# Side-chain requirements of a nanobody directed at ribose-5-phosphate isomerase

The starting design was a 118-residue nanobody (VHH), modelled against a sequence from the ribose-5-phosphate isomerase of Agaricomycetes. All structures and binding outcomes described here were computed, and none was measured experimentally.

Target sequence: MGKIHPDVVPPPTTVIEASKRLAAWTAVDRHVLPEYKVIGIGSGSTVPYVVERIVSQGLARNKDRVFIPTSFQSKELIVSAQLLLGDVDQYPVIDVTIDGADECV

Starting nanobody: QVQLQESGGGLVQAGGSLRLSCAASGTITIFNPMGWYRQAPGKEREFVATIFAHGGTEYADSVKGRFTISRDNAKNTVYLQMNSLKPEDTAVYYCAVTKFGPDPTYYWGQGTQVTVSS

Predicted structure:
């Protein structure tokens, strides 16, 4: 195997994904408050980074939380992130729903 | 601190198929987009395919319809199914995992050789 140049400039998609991640992290920090226990998770291209940031808020905060999906995508993300999956029928009052970087219900 | 282990390369006849795998370990998660690049001798490394954390995919025009990227989040493993292979597909194929930060880039694998004979 010949020499590899690890500094090959990545395509613009990595910059775009980093921007989505920053926006999602900002939205979580602003809207997913420490006291919230029932959290809706939306769908779309920024939502993985929403889930990532919620995980990073830590086990102490997340151990008492339940996460309500709005789609198959959000359900898979919640399960893959090892967060507690809930159903809207079991938890009719949702403290906040994060649907994307700028959307909160 | 990220380790990428590629496998599945080899020699194949034109029109044949190969499946590449890349297992990622260390400080990456299901949230890091993963993909494949390739480099033929004397050429620049070029994009092949990406799968994003949300499941969306992108392909280079030269491989659309022939190659399929997929991901197993439980194993942090990305796959590249390569069908209808052509001699032009001969290259070292590199796994790439997005490295976030102020200057986004990739973690790179060591590469796996794919050789398509006519």
């Amino acid at each position: 195997m010949g020499k590899i140049h690890p500094d090959v400039v990545p395509p613009p998609t990595t910059v775009i994904e980093a921007s989505k991640r920053l926006a999602a992290w900002t939205a979580v920090d602003r809207h997913v408050l420490p006291e919230y226990k029932v959290i809706g998770i939306g769908s779309g291209s920024t939502v993985p980074y929403v889930v990532e940031r919620i995980v990073s808020q830590g086990l102490a905060r997340n151990k008492d939380r339940v996460f309500i999906p709005t789609s198959f995508q959000s359900k898979e993300l919640i399960v893959s992130a090892q967060l507690l999956l809930g159903d809207v029928d079991q938890y009719p009052v949702i403290d906040v729903t994060i649907d994307g970087a700028d959307e909160c219900v | 601190q990220v380790q990428l282990q590629e496998s599945g390369g080899g020699l194949v006849q034109a029109g044949g198929s190969l499946r590449l795998s890349c297992a990622a370990s260390g400080t990456i998660t299901i949230f890091n987009p993963m993909g494949w690049y390739r480099q033929a001798p004397g050429k620049e490394r070029e994009f092949v395919a990406t799968i994003f954390a949300h499941g969306g995919t992108e392909y280079a025009d030269s491989v659309k319809g022939r190659f399929t990227i997929s991901r197993d989040n439980a194993k942090n493993t990305v796959y590249l199914q390569m069908n209808s292979l052509k001699p032009e597909d001969t290259a070292v194929y590199y796994c790439a995992v997005t490295k976030f930060g102020p200057d986004p880039t990739y973690y790179w694998g060591q590469g796996t050789q794919v050789t398509v004979s006519s």

Residues are numbered sequentially along each chain, without an antibody numbering scheme. In CDR1, I30 lay against target S80, and F31 against target P48, V51 and E52. In CDR2, F52 met target T13 and E17, A53 touched target P48, and H54 touched target S45 and P48. CDR3 placed F100 against target E17, A18, R21 and Y49, with P104 and Y106 near target T14. Framework residues contacted the target's N-terminal loop.

Each variant was made from, and compared with, the best design available at that point, termed the baseline. All mutations were in the nanobody.

## 1. F31G + Y106I

F31G + Y106I sharply decreased predicted affinity. Glycine removed the ring that had rested on target P48, V51 and E52, while isoleucine replaced the tyrosine beside target P11 and T14. The variant could not be placed reliably, and the shares of the two mutations were not separable.

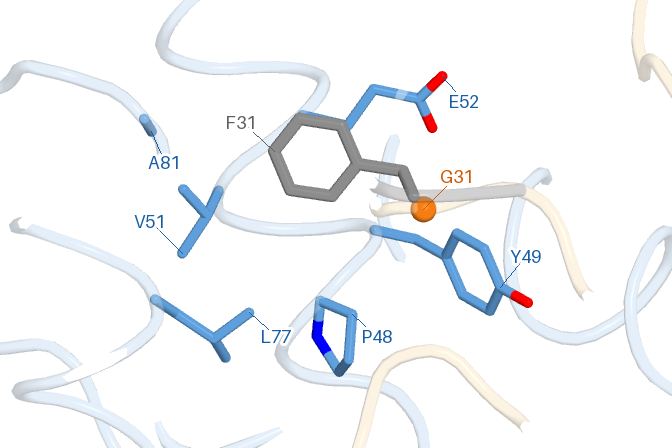
F31G overlaid on the earlier design's pose near target P48, V51 and E52, with the old side chain gray, the new residue orange and target residues blue. Each close-up shows one of several predicted models, with close polar atoms joined by dashes; the text goes by what most predictions agree on, which may be fewer bonds.

## 2. A53W + F100W

With A53W + F100W, predicted binding was improved. Whereas alanine had reached only target P48, W53 also covered V51 and L77, plausibly burying more of this hydrophobic patch. W100 kept target E17, A18 and R21 but lost Y49.

The nanobody also shifted. F31 exchanged target P48 and V51 for V55, F47 gained target P11, F52 gained target T14, and I30 drew back from target S80. Neither tryptophan could be credited individually, and both were carried into the new baseline.

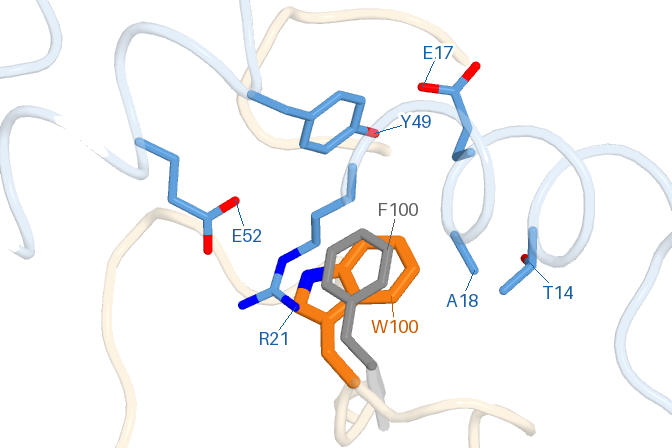
F100W beside target E17, A18, R21 and Y49.

## 3. F52W

The predicted effect of F52W was strongly negative. Phenylalanine had fitted against T13, T14 and E17 on a target helix, but tryptophan gave no dependable binding arrangement. The larger indole may have been too bulky for this site.

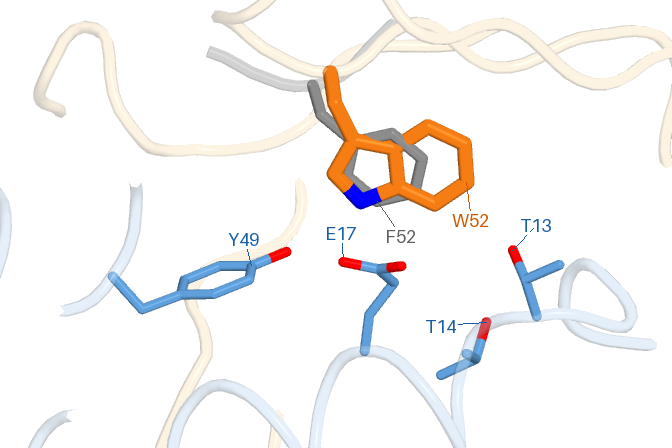
F52W near target T13, T14 and E17.

## 4. E58W + W100N

E58W + W100N greatly reduced predicted binding. In CDR2, E58 had touched target P11 and hydrogen-bonded to target T13, including its backbone. W100 had offered a broad face to target E17, A18 and R21. The variant gave up both a carboxylate and that aromatic surface, and its position on the target became uncertain.

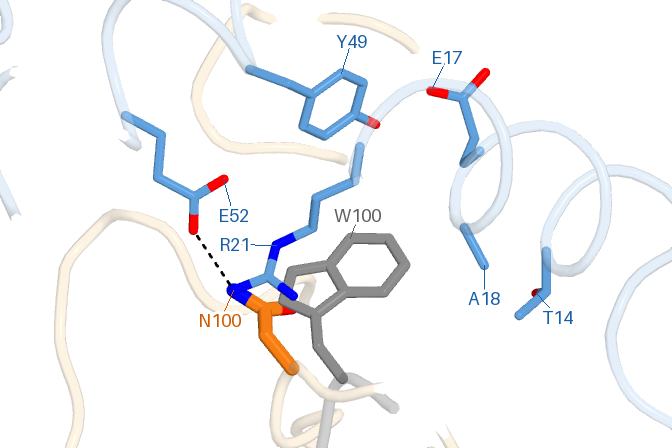
W100N near target E17, A18 and R21.

## 5. E58W + Y106E

Predicted affinity decreased with E58W + Y106E. W58 still touched target T13, but without the hydrogen bonds or the contact with target P11. Y106 lay on target V8 in this baseline, whereas E106 met P10. New contacts of W100 with target T14 and Y107 with target I4 evidently did not compensate, and F52 lost target T13. Either mutation could have been responsible.

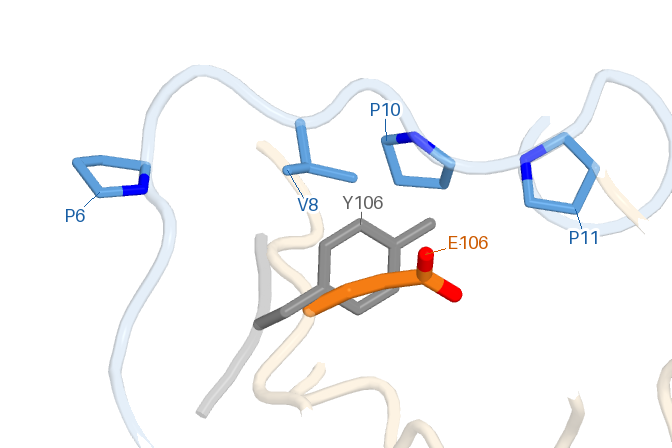
Y106E beside target V8, P10 and P11.

## 6. E58D

E58D increased predicted affinity. Aspartate, one methylene shorter, retained packing and a hydrogen bond with target T13, but gave up the bond to its backbone and the contact with target P11. The contacts alone therefore did not explain the gain, although a less flexible side chain may cost less to hold in place. D58 joined W53 and W100 in the baseline.

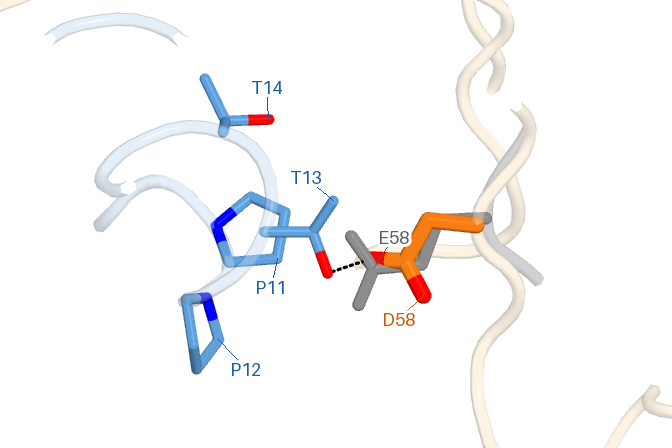
E58D next to target P11, T13 and T14.

## 7. D58Y

D58Y caused a large decrease in predicted affinity. Tyrosine touched target T13 without hydrogen-bonding to it. In addition, F52 lost target T13 and T14, and W53 lost a hydrogen bond that it made in the baseline to the backbone of target P48. A bulky ring at position 58 thus appeared to unsettle the neighbouring CDR2 residues.

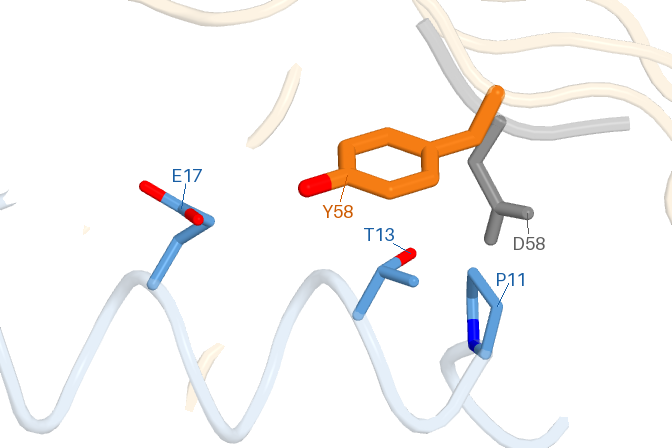
D58Y next to target P11, T13 and E17.

## 8. F31W

Predicted binding was much reduced by F31W. Tryptophan lay against target E52 and V55, just as phenylalanine had, so the contacts offered no explanation. The extra bulk reached no new partner.

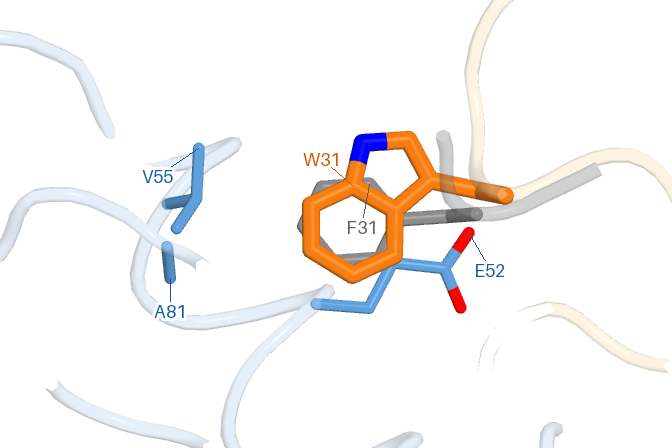
F31W against target E52 and V55.

## 9. W53A + Y106D

W53A + Y106D had a strongly negative predicted effect. Alanine removed the indole spanning target P48, V51 and L77, and aspartate introduced a charge where tyrosine had covered target V8. Either change could have cost hydrophobic packing, but no trustworthy complex emerged to distinguish them.

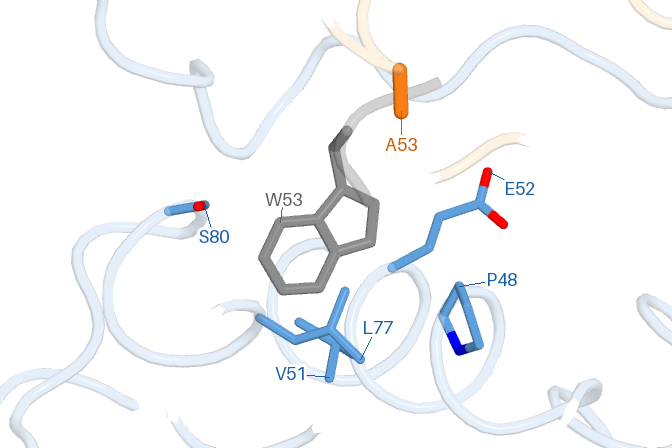
W53A near target P48, V51 and L77.

## 10. F31G

Introduced alone, F31G decreased predicted affinity substantially. The packing against target E52 and V55 gave way to glancing contact with Y49 and E52. H54 gained packing on target E17 and S45, but F52 lost target T14, and W53 lost both target V51 and its bond to the P48 backbone. The phenyl ring may therefore have helped position CDR2 as well as supplying contacts of its own.

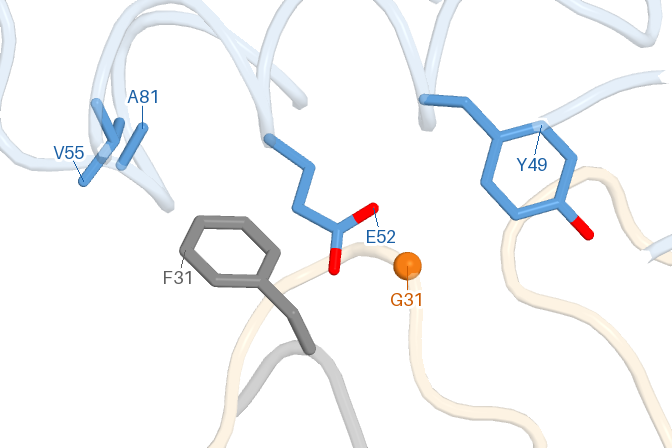
F31G near target Y49, E52 and V55.

## 11. F52Y

For F52Y, the predicted effect was negative. Tyrosine kept target E17 and formed a hydrogen bond to T13, but no longer packed against T13 or T14. The new bond apparently did not repay the lost packing. Together with F52W, this suggested a site with little room beyond a plain phenyl ring.

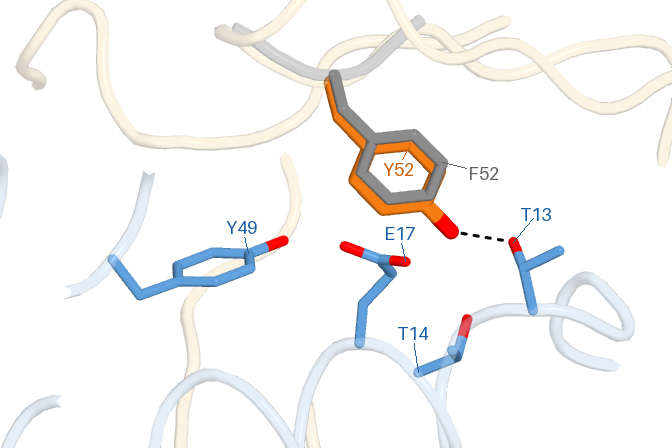
F52Y beside target T13, T14 and E17.

## 12. W53L + D58Y

Predicted affinity decreased steeply with W53L + D58Y. Leucine reached only target P48, without the backbone hydrogen bond, and Y58 again made no bond to target T13. I30 regained target S80 and F31 regained target V51, while F52 lost target T14 and H54 lost target Y49 and its hydrogen bond to E17. Since D58Y had been very unfavourable alone, the cost of leucine remained unclear.

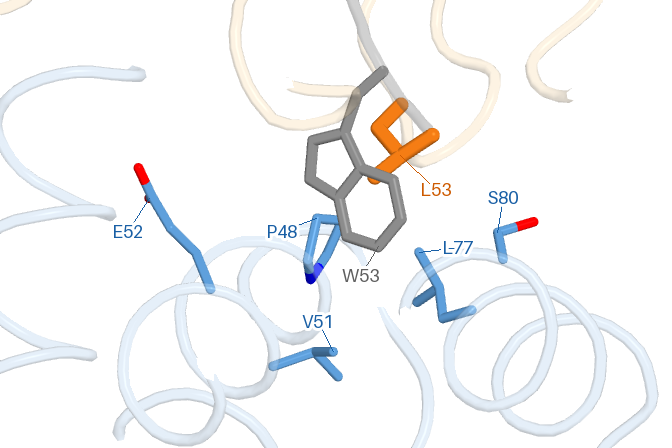
W53L near target P48, V51 and L77.

## 13. W53Y + Y106V

W53Y + Y106V left predicted binding far below the baseline. A smaller aromatic replaced the indole on target P48, V51 and L77, and a short, branched side chain replaced the ring on target V8. Both may have covered less surface, but the modelled placement was too uncertain to tell.

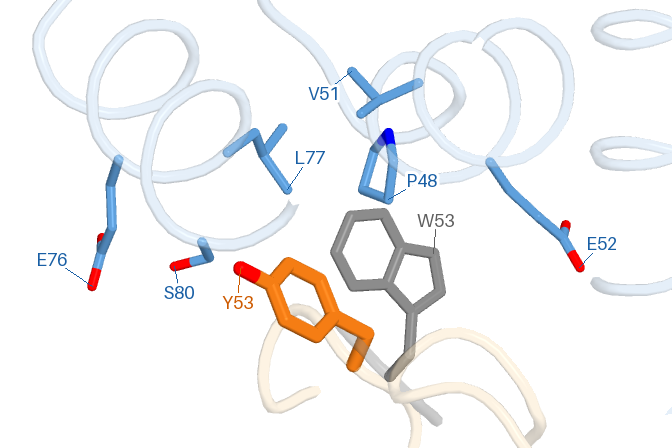
W53Y near target P48, V51 and L77.

## 14. I30Q + D58R

The combination I30Q + D58R severely reduced predicted binding. I30 had only grazed target S80 and A81, whereas D58 had hydrogen-bonded to target T13. A long, positive arginine in place of a short acid was the likelier cause, although the mutations were not separated and no reliable structure was obtained.

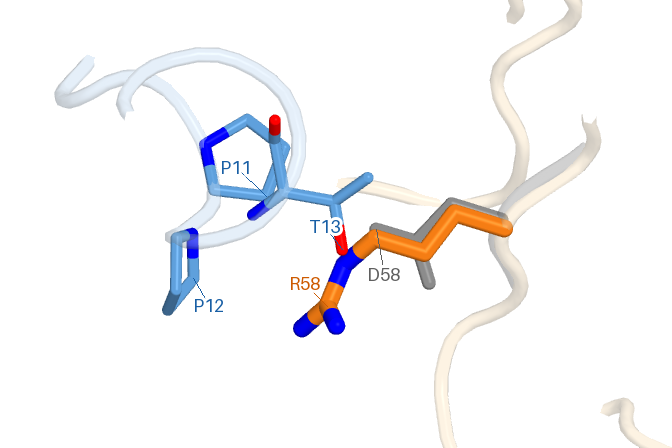
D58R overlaid on the earlier design's pose near target P11, P12 and T13.

## 15. Y106I

On its own, Y106I had a large negative predicted effect. Isoleucine met target P10 instead of V8, and the neighbouring Y107 gained target I4. Hydrophobicity alone was thus insufficient, and the shape or reach of tyrosine may have suited the target's N-terminal loop better.

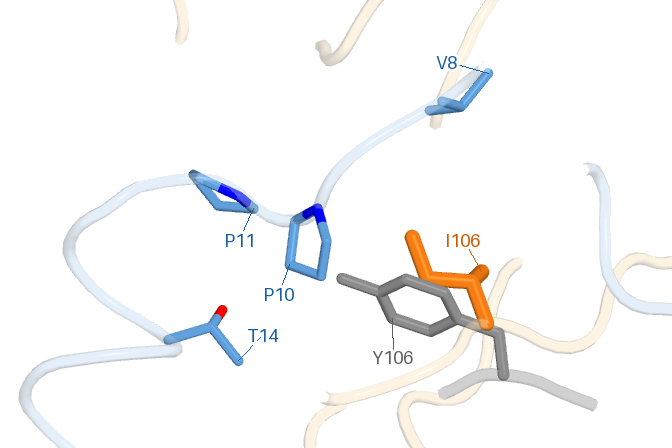
Y106I beside target V8, P10 and P11.

## 16. F31L + Y106W

F31L + Y106W produced a major decrease in predicted affinity. Leucine replaced the ring on target E52 and V55, and tryptophan enlarged the one on target V8. Although both positions stayed largely hydrophobic, the nanobody found no well-defined placement, and the loss could not be assigned to either mutation.

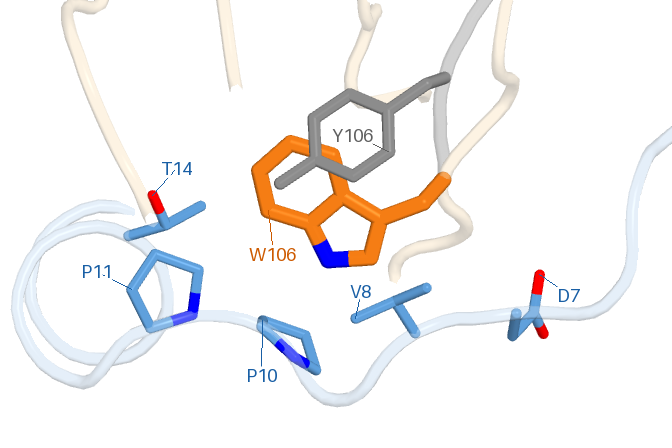
Y106W near target V8, P10 and P11.

## 17. D58N + Y106N

Predicted binding was greatly reduced by D58N + Y106N. N58 preserved both the packing and the hydrogen bond with target T13, whereas N106 left target V8 and found no stable partner. R45 lost target H5, H54 lost target Y49, and W53 lost its bond to the backbone of target P48. These changes pointed towards position 106, but did not exclude a role for the charge at 58.

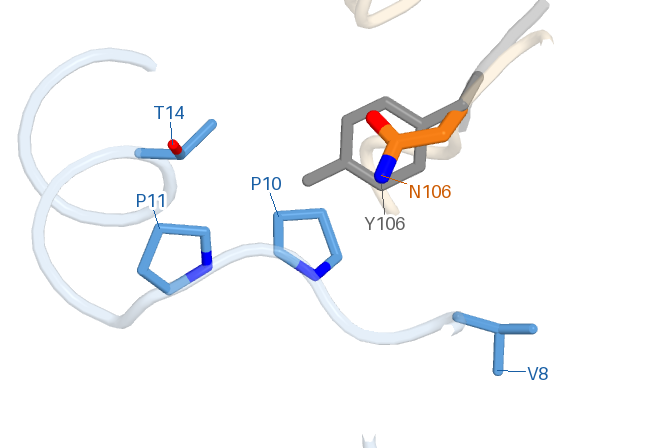
Y106N near target V8, P10 and P11.

## The resulting design

The best design was variant 6, which carried A53W + E58D + F100W. Its predicted binding was greatly improved over the start, and its interface was modelled with confidence.

Final nanobody: QVQLQESGGGLVQAGGSLRLSCAASGTITIFNPMGWYRQAPGKEREFVATIFWHGGTDYADSVKGRFTISRDNAKNTVYLQMNSLKPEDTAVYYCAVTKWGPDPTYYWGQGTQVTVSS

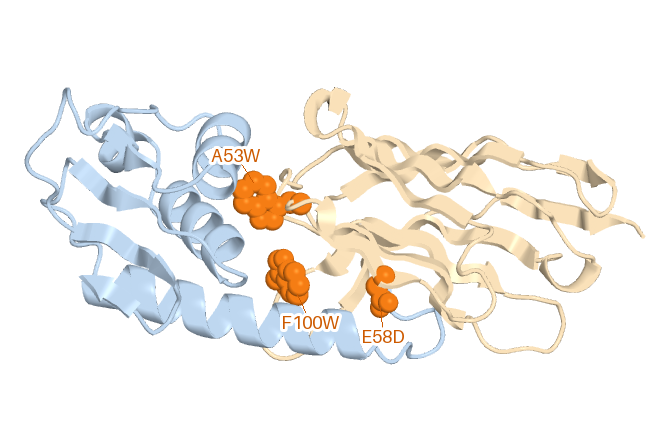
The final complex, with the target pale blue, the nanobody pale orange and the side chains that differ from the start as orange spheres.

## What the predictions favoured at this site

The predictions favoured aromatic side chains laid across the target's helices. W53 covered target P48, V51 and L77 and hydrogen-bonded to the P48 backbone, while W100 covered target E17, A18 and R21. These tryptophans were supported as a pair, since neither was varied alone. Phenylalanine was preferred at position 31, against target E52 and V55, and at position 52, against target T13, T14 and E17.

Among the polar contacts, a short acidic residue at position 58 was favoured as the hydrogen-bonding partner of target T13. H54 bonded to target E17 and touched P48 and Y49, but was never mutated. On the target's N-terminal loop, tyrosine at 106 was favoured against V8, accompanied by the untested framework residues Y37, R45, F47 and W108, which together covered target H5, V8 and P11.

The single mutations argued against glycine or tryptophan at 31, a larger or hydroxylated ring at 52, tyrosine at 58 and isoleucine at 106. Paired mutations gave weaker evidence against smaller residues at 53 and 100, and against the other replacements at 31, 58 and 106. Overall, the predictions favoured rings matched in size to each patch, and neither extra bulk nor an extra hydrogen bond was sufficient in itself.